# Mutating a minibinder against an ImmA/IrrE family metallo-endopeptidase

The target was an ImmA/IrrE family metallo-endopeptidase from Rothia.

Target sequence: MPYDPYEHADQLGLHVIEGNPGKGNRGLWAGNGIIIIRPGLTCIQFRCTLAHEIVHAEYDPPIIPRHLSPKAEAKADRIAAERLIDRKEFSRLAEMYFDNPTQLAFELGVTPKLLETYIKHHTP

Starting binder: MNKDLSPEEKREFFKRVKENPGSPEGREGYEEQKAEMSPEDQKKLKELFQKKRPEREKEKYGK

Predicted starting complex, target first:
């Protein structure tokens, strides 16, 4: 079964609500089992944001909303990308969309930012 | 527009598009994602992808 962050949040007992995660954020691990995600995201943006915040819920204490460690953010993006992107599917689709990484990101169900993160840590 | 869907509706919309990305819904989703990227960000991602690309030209029967 491919990774489904909605199912993962449910398995961890996390409650996902739409709300204001703070200026400049799409999502927030608020503590007490609560993940907040900004309304108005596309379905792919929501999916990626949820996967990112799940990592914080797993590994990080709730953080004061203004400042997040760059290393903690990078780790969350890396783990989310690895969960969301199947390596075999990446290899297959990268051959097909070698000149169009925007389409590749779409076909993988991730934002271009997470595809960028994946590529930095995995060669095509 | 999928931006207005509830979280559960977004989950279901993604499943439909993933199963049939060539559908009208899939094509609209792609265009929406592309519109969210600046031309500079598209170029940077393309450049990174090319830089990290394995040496696949060997498999193309180059002569």
């Amino acid at each position: 079964m491919p990774y489904d962050p909605y199912e993962h949040a449910d398995q961890l007992g996390l409650h996902v609500i739409e709300g204001n995660p703070g200026k400049g954020n799409r999502g927030l691990w608020a503590g007490n089992g609560i993940i907040i995600i900004r309304p108005g995201l596309t379905c792919i943006q929501f999916r990626c944001t949820l996967a990112h915040e799940i990592v914080h819920a797993e590994y990080d204490p709730p953080i004061i909303p203004r400042h997040l460690s760059p290393k903690a953010e990078a780790k969350a993006d890396r783990i989310a990308a690895e969960r969301l992107i199947d390596r075999k599917e990446f290899s297959r689709l990268a051959e097909m969309y070698f000149d169009n990484p925007t389409q590749l990101a779409f076909e993988l169900g991730v934002t271009p930012k997470l595809l960028e993160t994946y590529i930095k840590h995995h060669t095509p | 527009m999928n931006k207005d869907l509830s979280p559960e509706e977004k989950r279901e919309f993604f499943k439909r598009v993933k199963e049939n990305p060539g559908s009208p819904e899939g094509r609209e989703g792609y265009e929406e994602q592309k519109a969210e990227m600046s031309p500079e960000d598209q170029k940077k991602l393309k450049e990174l992808f090319q830089k990290k690309r394995p040496e696949r030209e060997k498999e193309k029967y180059g002569k």

All structures and binding changes described here were computed predictions, not experimental observations.

## Round 1

Y30G removed a ring in the binder's second helix that lay against target T102, Q103 and F106. The mutation was predicted to be severely damaging. The model could no longer place the binder reliably, probably because glycine gave up that packing and also loosened the helix.

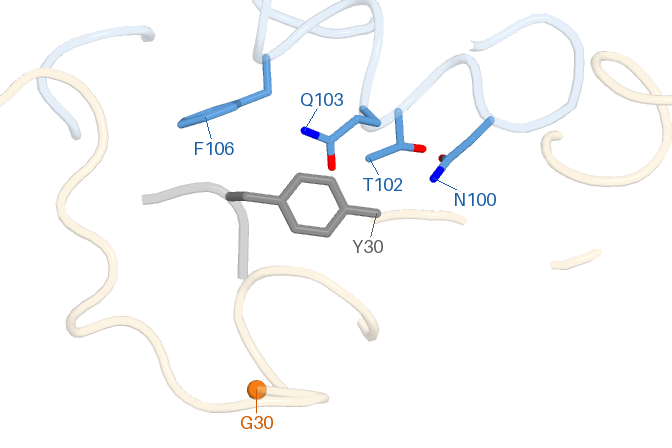
Y30G laid onto the earlier pose, with the old residue gray, the new one orange and target T102, Q103 and F106 blue. Each close-up shows one of several predicted models, with close polar atoms joined by dashes; the text counts only contacts that most of the models share.

## Round 2

R56I replaced an arginine in binder helix 4 that had no consistent target partner. The variant was superior by the score and became the baseline. I56 met target F90, and binder K60 gained a salt bridge to target E95. A branched hydrocarbon plausibly suited the aromatic surface better than a flexible, charged chain.

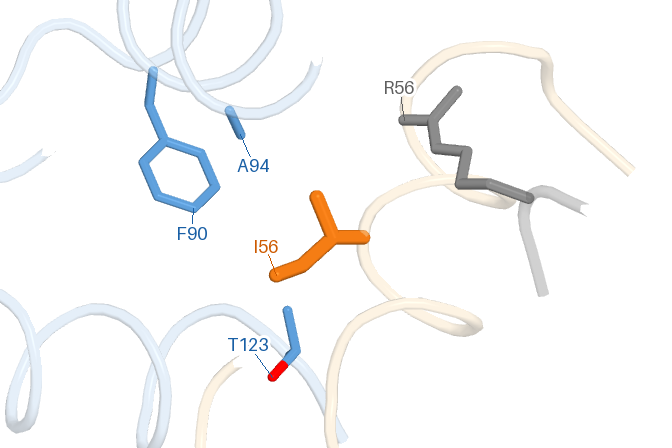
R56I near target F90, A94 and T123, with the old binder laid onto the new pose.

## Round 3

N2Y/R11H/F14H/E59R altered four contacting residues. Binder N2 had touched target T42 and C43, R11 target D4 and Y6, F14 target R47 and G109, and E59 target H122. The variant was far less likely to bind, by the model. No reliable binding arrangement emerged. Disrupted packing along helix 1 may have contributed, but no single mutation could be blamed.

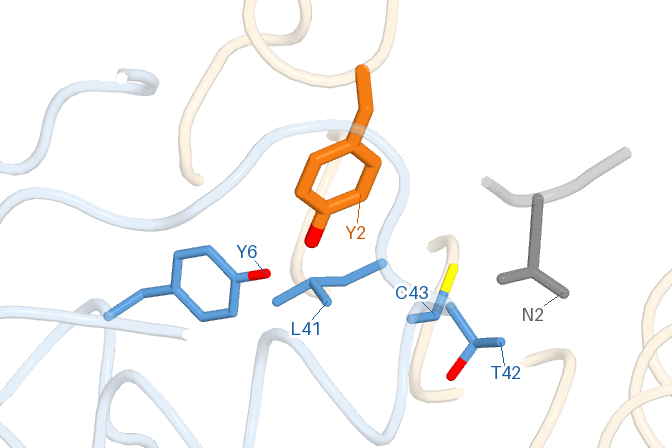
N2Y laid onto the earlier pose, near target L41, T42 and C43.

## Round 4

P21I changed a binder loop proline that rested on target E107. It was predicted to destabilize the complex greatly. The binder's placement became uncertain, perhaps because proline's restricted backbone had helped orient the first two helices.

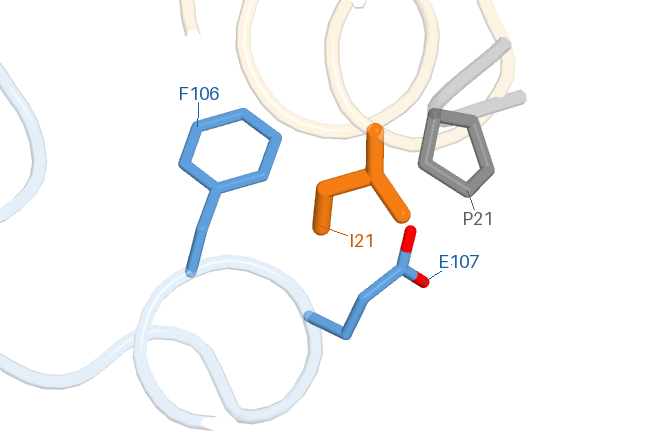
P21I laid onto the earlier pose, beside target F106 and E107.

## Round 5

G29P replaced a glycine in binder helix 2 that grazed target F106. The result was far inferior by the score. Proline made no better contact, and binder N2 and P7 lost hydrogen bonds to the target. Lacking a backbone amide hydrogen, proline probably distorted the helix.

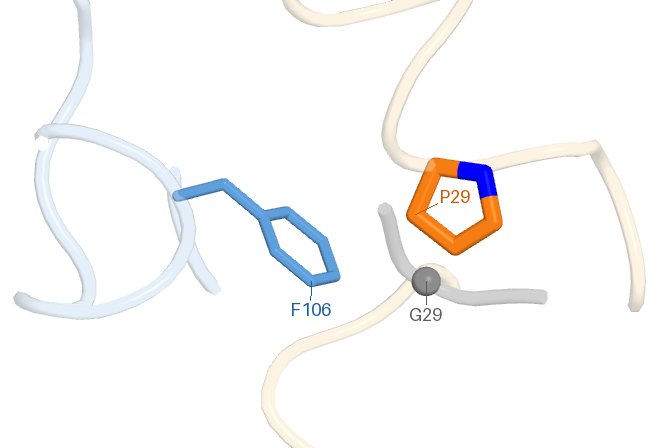
G29P beside target F106.

## Round 6

K3Y exchanged a binder loop lysine lying along target G40, L41 and T42. The mutation was predicted to be damaging. Tyrosine reached target G40 and T42 but not L41, suggesting that a rigid ring followed this loop less well.

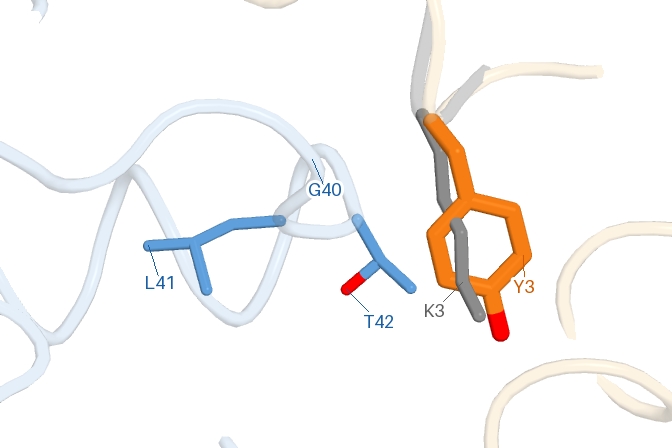
K3Y with target G40, L41 and T42.

## Round 7

R11A shortened an arginine in binder helix 1 that formed a salt bridge with target D4 and leaned on Y6. By the model, binding became much less likely. Alanine still touched target Y6, but the bridge vanished, as did one between binder K18 and target E89. The arginine's charge pair may have anchored the helix.

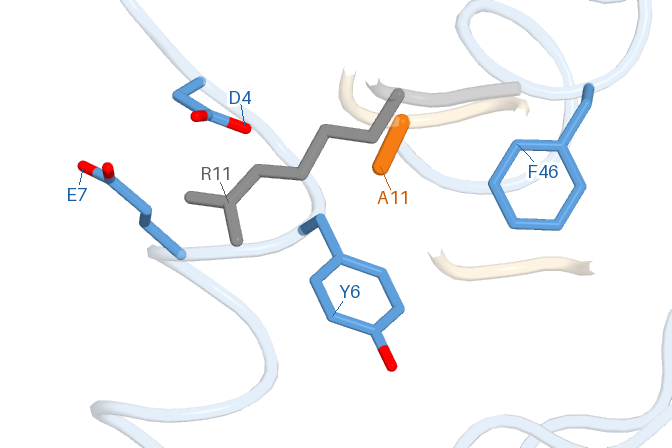
R11A with target D4, Y6, E7 and F46.

## Round 8

F49L changed a ring in binder helix 3 that sat among target A94, F98, P101, L104 and I119. It was predicted to stabilize the complex greatly and joined R56I in the baseline. Leucine retained contact with target F98, L104 and I119, while binder Q33 gained a hydrogen bond to the backbone of target A105. The smaller hydrophobic residue may have let neighboring helix 2 settle better.

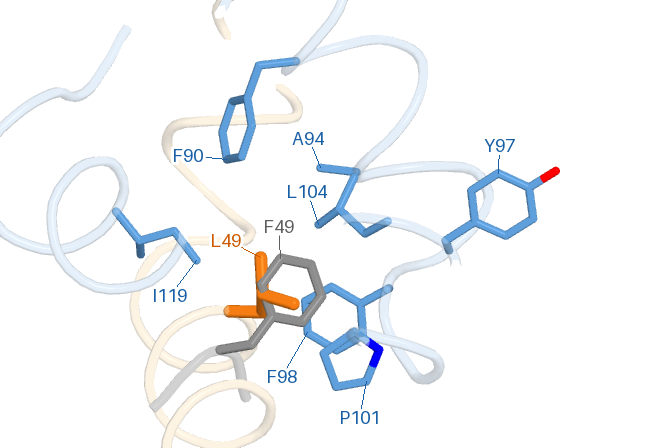
F49L among target A94, F98, P101, L104 and I119.

## Round 9

L45W enlarged a leucine in binder helix 3 that nestled against target P101, P112, L115 and E116. The score rated it far inferior. Tryptophan hydrogen-bonded to target E116 but lost L115, so its ring was probably too bulky to sit where leucine had.

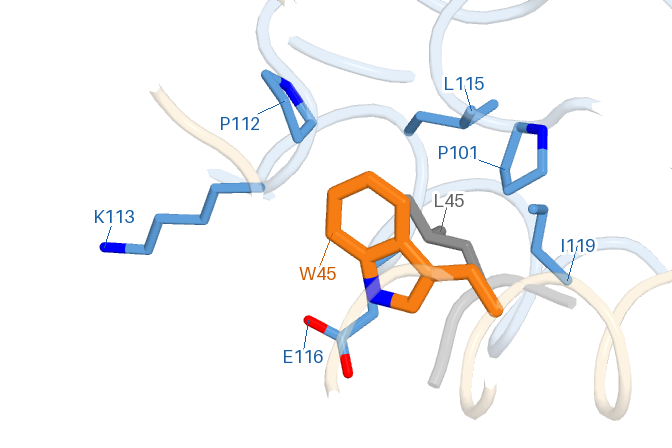
L45W with target P101, P112, L115 and E116.

## Round 10

P7V/Y30I/Q42H/R53L came next. Binder P7 had contacted target Y6, E18 and F46; Y30, target T102, Q103 and F106; Q42, target P101; and R53, target F98. The combination was predicted to be highly damaging. V7 lacked the backbone hydrogen bond to target Y6, I30 missed target T102, and binder R11 traded target D4 for D10. Any of these shifts could have mattered.

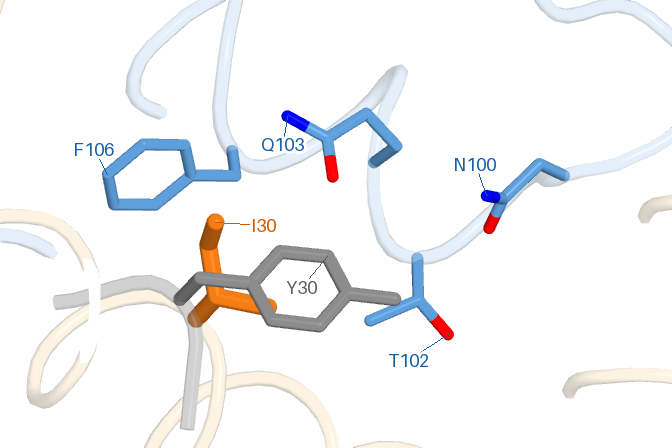
Y30I with target T102, Q103 and F106.

## Round 11

E55D shortened an acidic residue in binder helix 4 that touched target P124. It was predicted to be tolerated, with no clear gain, so the baseline kept E55. Aspartate preserved both charge and contact, which suggested that the extra length mattered little.

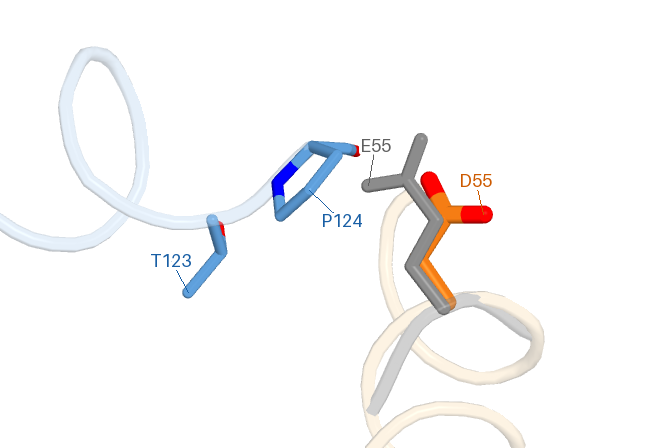
E55D beside target T123 and P124.

## Round 12

K3E reversed the charge of the binder lysine beside target G40, L41 and T42. The model judged this variant less likely to bind. Glutamate kept the same partners, so the contacts did not explain the result. Taken with K3Y, it hinted at a preference for positive charge.

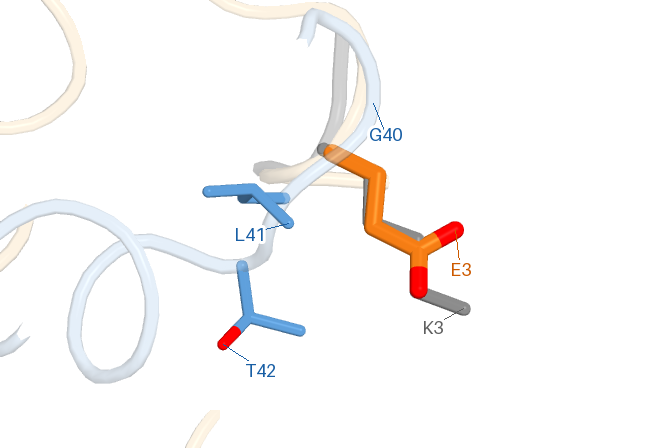
K3E with target G40, L41 and T42.

## Round 13

G29L/Q33Y/R53Y/E59R altered two regions. Binder G29 had skimmed target F106, while Q33 had touched target A105 and F106 and hydrogen-bonded to the A105 and V110 backbones. Binder R53 had rested on target F98, and E59 had made only glancing contacts. The variant was superior by the score and became the baseline.

L29 packed against target C43 and F106. Y33 spread across target I44, T102, A105 and F106, keeping the V110 hydrogen bond. Y53 met target F90 and P124, and R59 formed a salt bridge with target E95. Broader packing and charge pairing probably helped, although no mutation was tested alone.

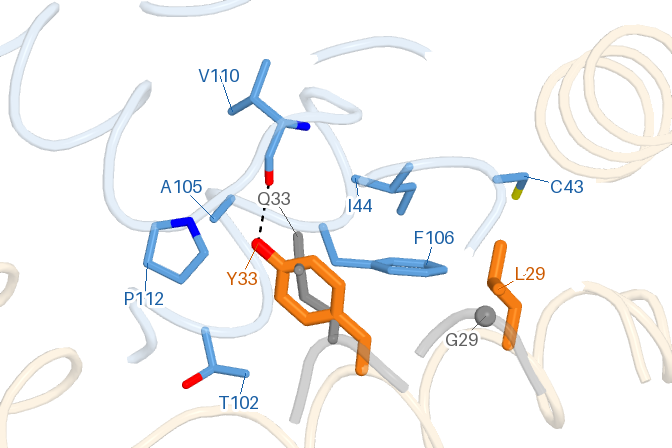
G29L/Q33Y with target C43, I44, T102, A105, F106 and V110.

## Round 14

K18L/Y30R/L45S/L48A spanned three helices. Binder K18 had hydrogen-bonded to the backbone of target E107, and Y30 had covered target T102, Q103 and F106. Binder L45 and L48 had together contacted target P101, P112, L115, E116 and K120. The set was predicted to destabilize the complex severely. L18 had no lasting partner, R30 kept only target F106, S45 kept only target P101, and A48 touched target I119 instead. Lost packing was a likely cause, but the effects could not be separated.

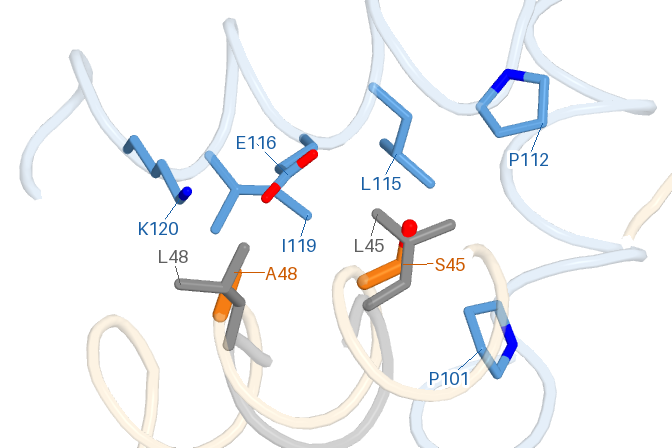
L45S/L48A with target P101, P112, L115, E116, I119 and K120.

## Round 15

K52H replaced a lysine in binder helix 3 that lay against target I119 and K120 and hydrogen-bonded to the latter's backbone. The variant was about equal by the score and was not retained. Histidine lost that bond but touched target I119 and T123, and binder L48 also reached I119, possibly compensating.

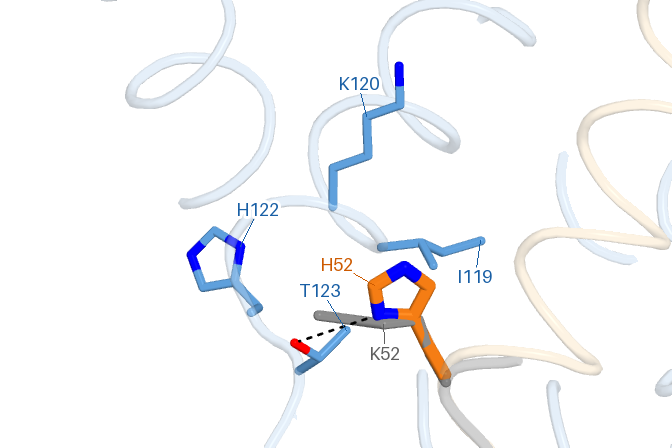
K52H with target I119, K120, H122 and T123.

## Round 16

In R11F/Y30H/K34V/I56W, binder R11 had engaged target D4 and Y6; Y30, target T102, Q103 and F106; K34, target T102; and I56, target A94, E95 and F98. Binding was less likely, by the model. W56 added target F90 and H30 hydrogen-bonded to target Q103, but the salt bridge to target D4 disappeared and packing on T102 diminished. Those losses may have outweighed the gains.

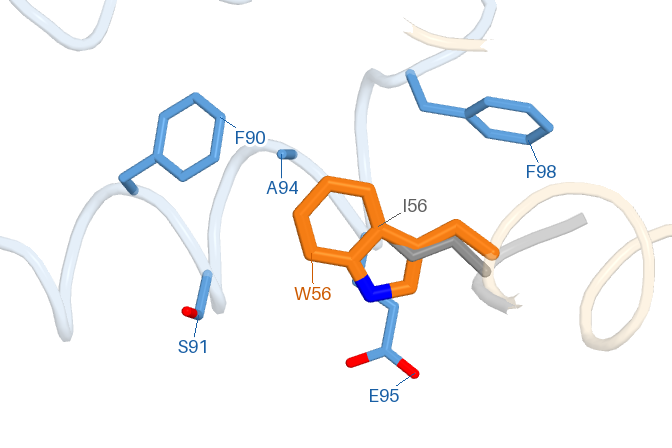
I56W with target F90, A94, E95 and F98.

## Round 17

K10Q neutralized a lysine in binder helix 1 that paired with target E18 and lay across T42, C43 and F46. The mutation was predicted to destabilize the complex. Glutamine still touched target C43 and F46 and hydrogen-bonded to the L41 backbone, apparently too little to replace the salt bridge.

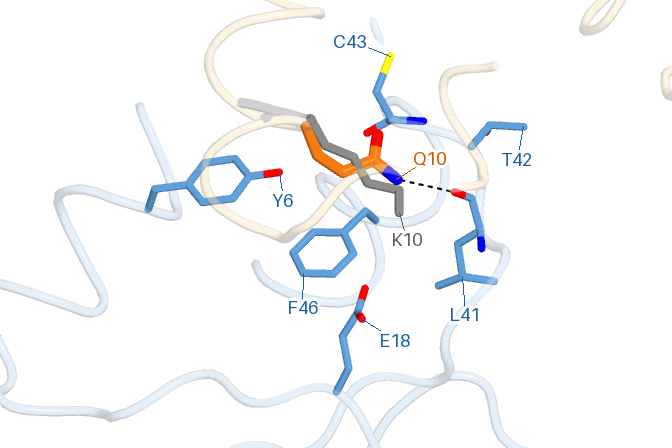
K10Q with target E18, L41, T42, C43 and F46.

## The final design and the target's preferences

The best design came from round 13 and carried G29L/Q33Y/F49L/R53Y/R56I/E59R. It was far superior to the start by the score.

Final binder: MNKDLSPEEKREFFKRVKENPGSPEGRELYEEYKAEMSPEDQKKLKELLQKKYPEIEKRKYGK

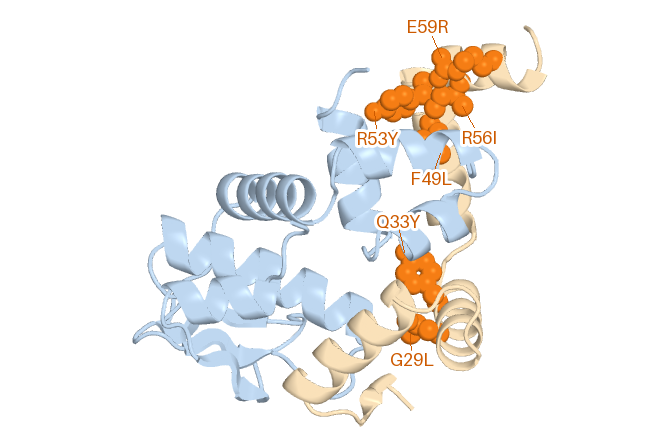
The final complex, with the target pale blue, the binder pale orange and side chains that differ from the start as orange spheres.

The predictions favored well-fitted hydrophobic side chains at the center of the interface: binder Y30 against target T102, Q103 and F106, L45 against target P101, P112 and L115, and L49 against target F98, L104 and I119. Isoleucine at binder position 56 extended this packing. Binder L29, Y33, Y53 and R59 were supported only as a group.

Near the binder's N-terminus, the model preferred positive residues: K10 opposite target E18, R11 opposite target D4, and K3 beside the target's G40–T42 loop. Binder positions 52 and 55 tolerated histidine and aspartate, respectively.

The predictions argued against breaking those salt bridges, removing the ring of binder Y30, placing aromatic bulk at positions 45 or 49, replacing the loop proline P21, or putting proline into helix 2 at position 29.